Student: The target is the PTS system maltose-specific EIICB component from Actinomycetaceae.

Target sequence: METASLLLQSLGGTSNIQDIEPCMLRIRIEVKSPEKVDDTGLRLPEVLAVVRSGHVIQLVLGAGAGKIALQMLHLCLPHGVSAGTQRSVSHALL

Starting minibinder: PPLSRAELEALFERLLPELVAEMDSKGIEGKAFKQLMEVNKPRHPDPEVAIEFMKSLAADIIREGSHDIFEVRDENGNIHTFLMTVKNQ

Tutor: Every structure and every effect on binding here comes from computational prediction, not measurement.

Student: What does the binder substitution R73K do?

Tutor: Predicted binding is about unchanged. On the binder's first strand, Arg73 hydrogen-bonds to the backbone of target Arg43, Leu44 and Val47. Lysine keeps only the Leu44 bond, plus the backbone pairing with target Leu48, so the others seem dispensable. The start remains our template, the best design so far.

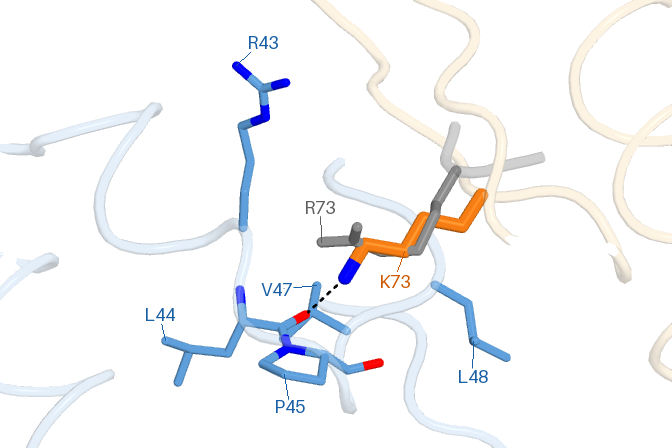
R73K near target Arg43, Leu44, Val47 and Leu48, with the old side chain gray, the new orange and the target blue. Throughout, dashed lines are the polar contacts of just the one model drawn; only those that persist from model to model count as bonds in the text.

Student: And L57Y with D68Q?

Tutor: This mutant ranks worse. In the template, Leu57 rests against target Arg26, while Asp68 bonds to the backbone of target Arg52 and Gly54. The mutant cannot be placed reliably, so contacts offer no explanation.

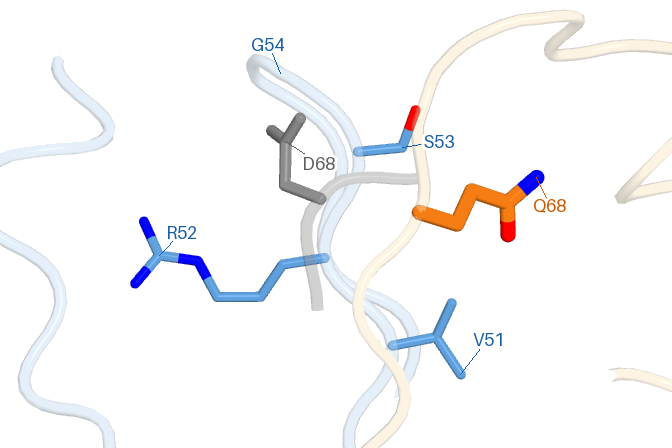
D68Q beside target Val51 through Gly54.

Student: What about N40S?

Tutor: It ranks about level. Asn40, on the second helix, only grazes target Leu48, Ala49 and Val60, and serine makes no consistent contact. The binder loop at 66 and 67 also loses contacts, at no apparent cost.

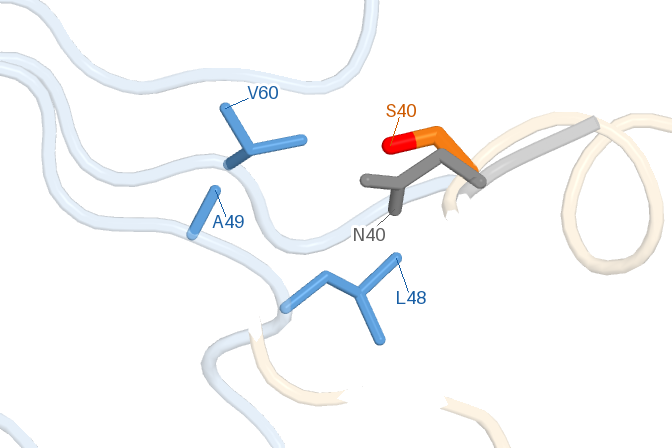
N40S near target Leu48, Ala49 and Val60.

Student: N40L together with D68R?

Tutor: Predicted binding is far stronger, and this becomes the template. Leu40 still only brushes the target. Arg68 lies against target Ser53, giving up aspartate's bonds to the target backbone. Binder Asp60 trades a salt bridge with target Arg26 for a hydrogen bond to Gln58, and binder Val72 meets target Ala49. The interface may settle differently, but neither substitution can be credited alone.

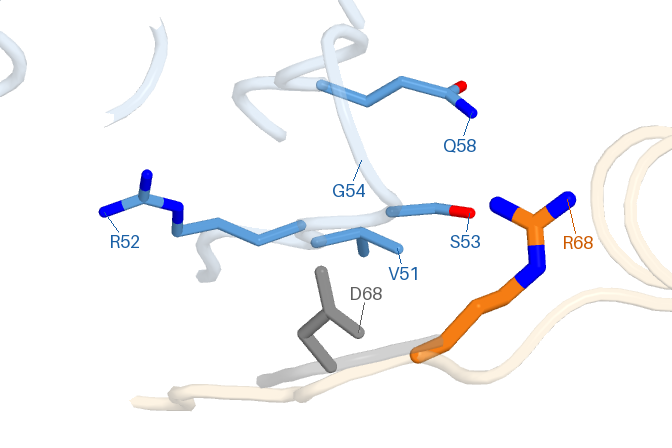
D68R with target Val51 through Gly54, and Gln58.

Student: How do S66K and R73K fare?

Tutor: They rank better and are carried forward. Lys66, like serine, just skims target Ser53, while Lys73 drops the bond to target Arg43's backbone. These contacts don't explain the gain.

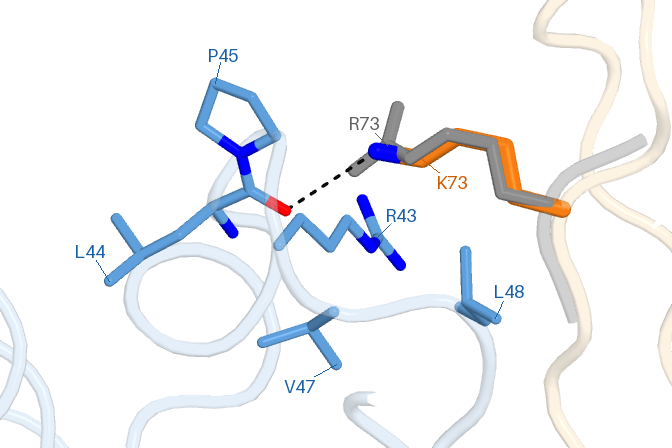
R73K beside target Arg43, Leu44 and Leu48.

Student: What happens with F70Y?

Tutor: It ranks far worse. Phe70 sits against target Val51, whereas Tyr70 contacts target Arg43 and Arg52 and pairs with the backbone of Val50. Binder Glu52 also leaves target Met24. This suggests the strand sits differently in this mutant.

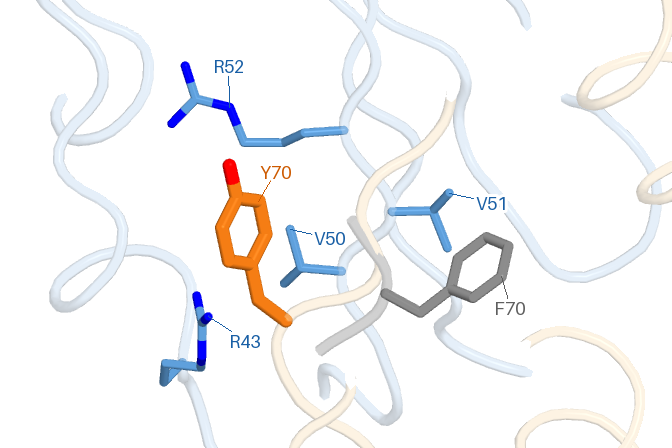
F70Y with target Arg43 and Val50 through Arg52.

Student: And K66N with K73R?

Tutor: Predicted binding weakens. Asn66 hardly reaches target Ser53, and Arg73 regains its bond to target Arg43's backbone. Since R73K alone is neutral in the starting design, losing Lys66 may be the cause, though it isn't isolated.

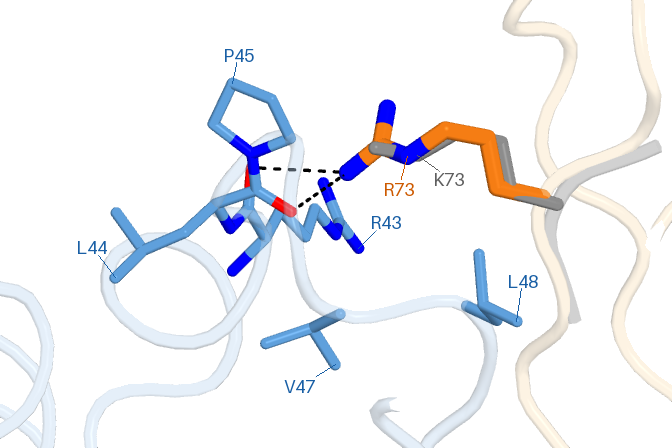
K73R near target Arg43, Leu44 and Leu48.

Student: D60S plus E71F?

Tutor: Predicted binding is much weaker. Ser60 keeps the hydrogen bond to target Gln58 but loses a salt bridge to Arg28. Phe71 keeps the backbone pairing with target Val50 but merely leans on Arg43, where glutamate forms a salt bridge. Removing acids that face arginines plausibly accounts for the drop.

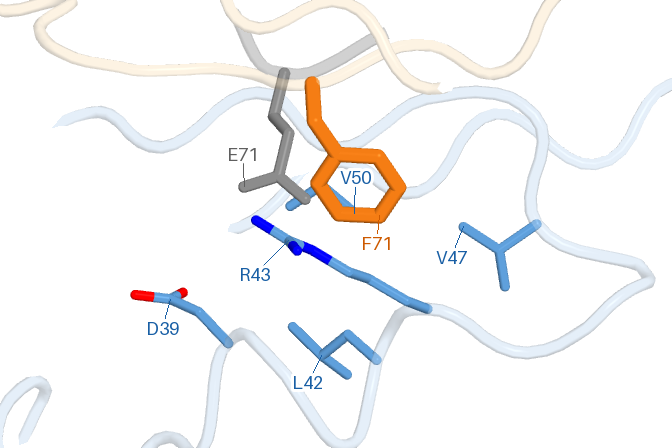
E71F among target Asp39, Arg43 and Val50.

Student: What about R68Q with E71L?

Tutor: That ranks far worse too. Gln68 gains packing against target Val51 and Ser53, and Leu71 against target Asp39 and Val50. However, target Arg43 loses both its salt bridge and its contact with binder Ile79. Added packing seems a poor replacement for the charge pair.

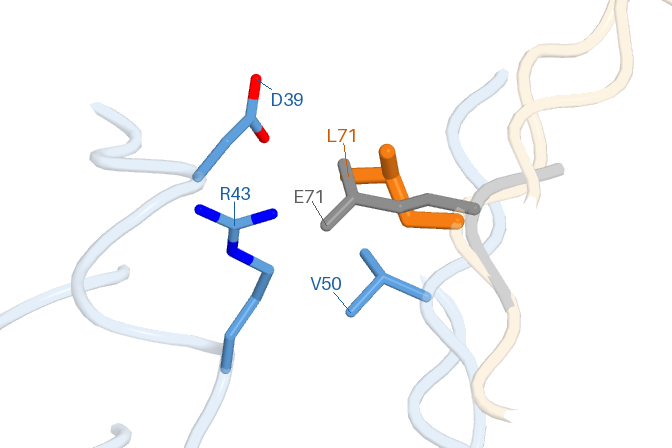
E71L near target Asp39, Arg43 and Val50.

Student: L36F and H67D?

Tutor: This mutant ranks better and becomes the template. Leu36, on the second helix, has no consistent contact, but the larger phenylalanine reaches target Ala49 and Val51. Asp67 keeps histidine's backbone hydrogen bond to target Ser53. The new hydrophobic contact may help, though the substitutions aren't separated.

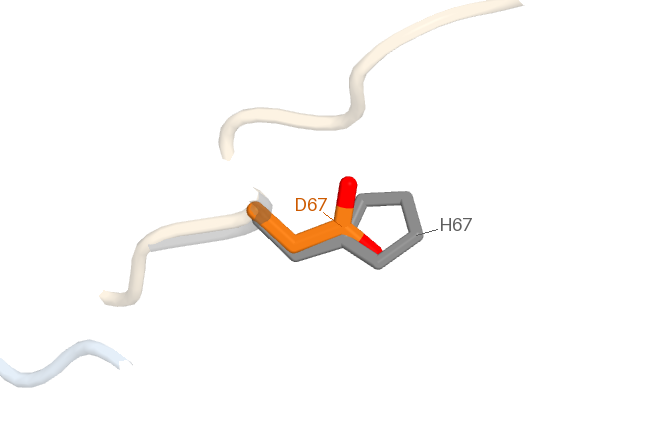
H67D, with no target residue close enough to draw.

Student: How about S56D with E64D?

Tutor: The ranking hardly moves. On the third helix, Asp56 replaces serine's hydrogen bond to target Arg26 with a salt bridge but leaves Met24. The shorter Asp64 loses its bridge to target Arg28. Gain and loss may cancel.

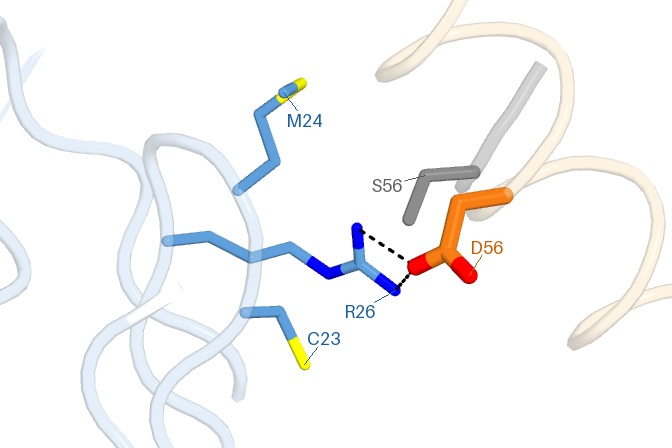
S56D beside target Cys23, Met24 and Arg26.

Student: E71A with V72L?

Tutor: Predicted binding is weaker. Leu72 touches target Ala49 as valine does, but Ala71 cannot form the salt bridge to target Arg43. Binder Lys73 also loses its bonds to target Leu44 and Leu48, suggesting this end of the strand loosens.

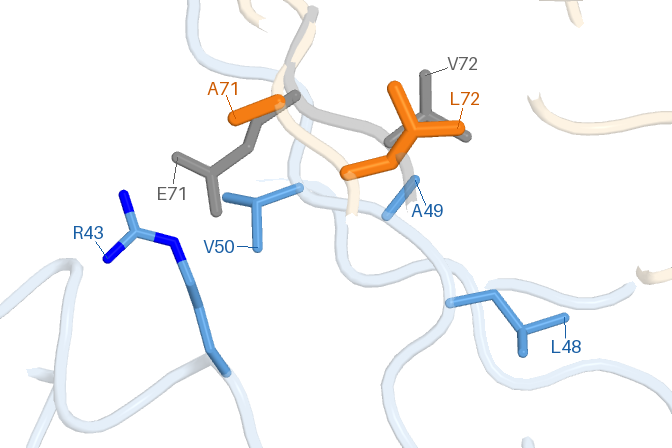
E71A and V72L with target Arg43 and Leu48 through Val50.

Student: What does H44I do?

Tutor: It strengthens predicted binding and joins the template. In a binder loop, His44 only grazes target Leu25 and Leu48, while isoleucine settles against Leu25. A branched hydrocarbon probably suits that leucine better than a polar ring does.

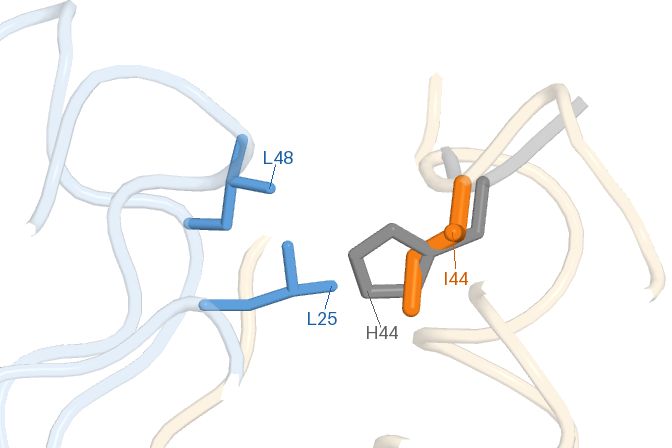
H44I near target Leu25 and Leu48.

Student: And L57F with I69E?

Tutor: There is no clear change in rank. Leu57 now only brushes target Arg26 and Gln58, whereas Phe57 presses against both and Val51, without evident benefit. Glu69 keeps the backbone pairing with target Arg52, a bond that doesn't involve the side chain.

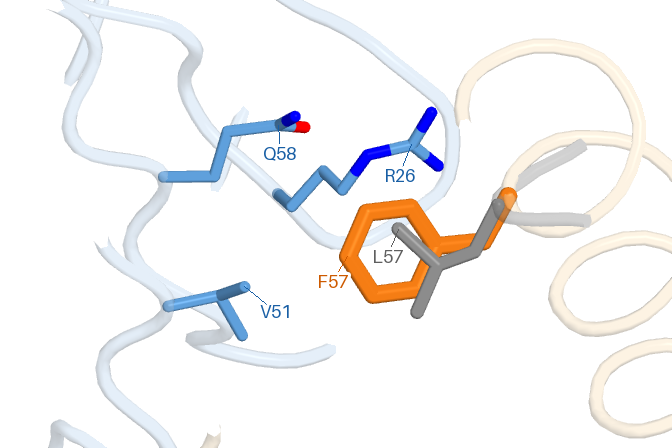
L57F with target Arg26, Val51 and Gln58.

Student: L57F with K73R?

Tutor: Predicted binding is again similar, so the template stays. Phe57 makes the same contacts, and Arg73 bonds to the target backbone at Arg43 instead of Val47, keeping Leu44. More contact need not mean a better rank.

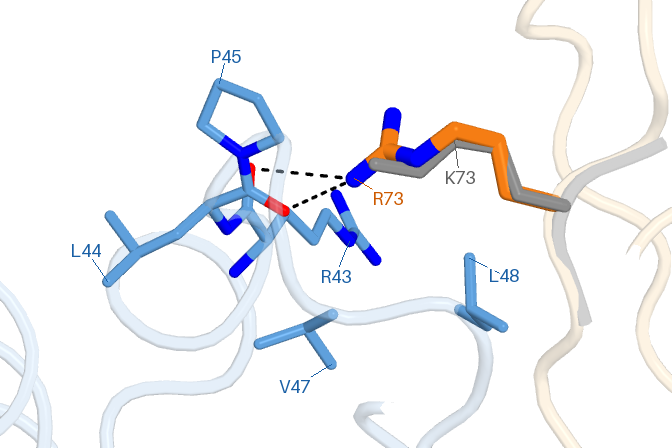
K73R beside target Arg43, Leu44, Val47 and Leu48.

Student: What does F70Y do on this template?

Tutor: Here it ranks about the same and isn't kept. Tyr70 stays against target Val51, like phenylalanine. The earlier penalty therefore probably reflects the rearrangement in that background, rather than a general intolerance of the hydroxyl.

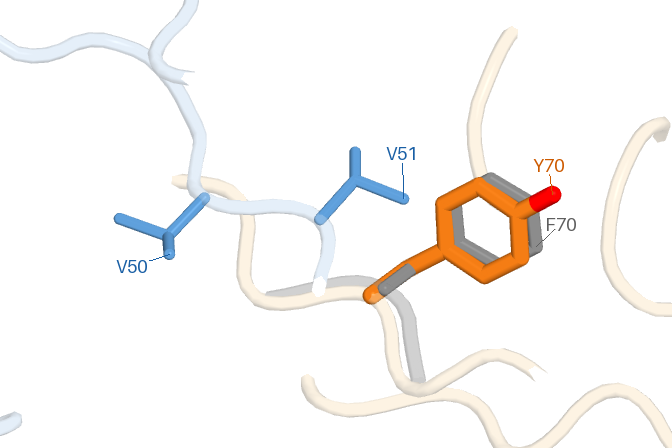
F70Y near target Val50 and Val51.

Student: V49F with E64D?

Tutor: Predicted binding holds steady, and neither is adopted. Phe49 covers target Met24 and Leu25 as valine does. Asp64 again loses the bridge to target Arg28, suggesting that bridge isn't essential.

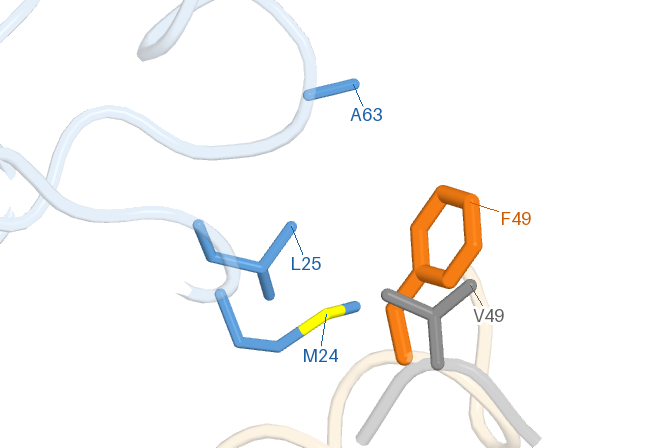
V49F with target Met24, Leu25 and Ala63.

Student: Which design is best overall?

Tutor: The one carrying L36F, N40L, H44I, S66K, H67D, D68R and R73K. It ranks far better than the start, with a confidently predicted interface.

Its sequence: PPLSRAELEALFERLLPELVAEMDSKGIEGKAFKQFMEVLKPRIPDPEVAIEFMKSLAADIIREGKDRIFEVKDENGNIHTFLMTVKNQ

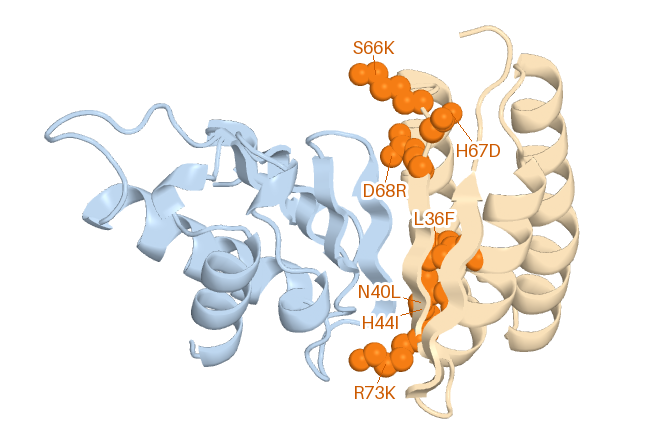
The whole complex, with the target pale blue, the binder pale orange and side chains differing from the start as orange spheres.

Student: So what does this target want from a binder?

Tutor: The predictions favor a strand whose positions 69, 71 and 73 pair with the backbone of target Arg52, Val50 and Leu48. Along it, they favor Phe70 against target Val51, Glu71 facing target Arg43, and either lysine or arginine at 73.

Around the strand, they favor hydrophobic cover: Ile44 on target Leu25, Val49 and Phe53 on target Met24 and Leu25, and Phe36 on target Ala49 and Val51. Polar Ser56, Asp60 and Glu64 meet target Arg26, Gln58 and Arg28. Phe36, Leu40, Lys66, Asp67 and Arg68 are supported only as members of pairs.

Above all, the predictions argue against nonpolar replacements for Glu71, since every such mutant ranks worse, although each carries a second substitution. Tyrosine at 70 is a risk that depends on the background, and extra bulk at binder positions 49 or 57 brings no evident gain.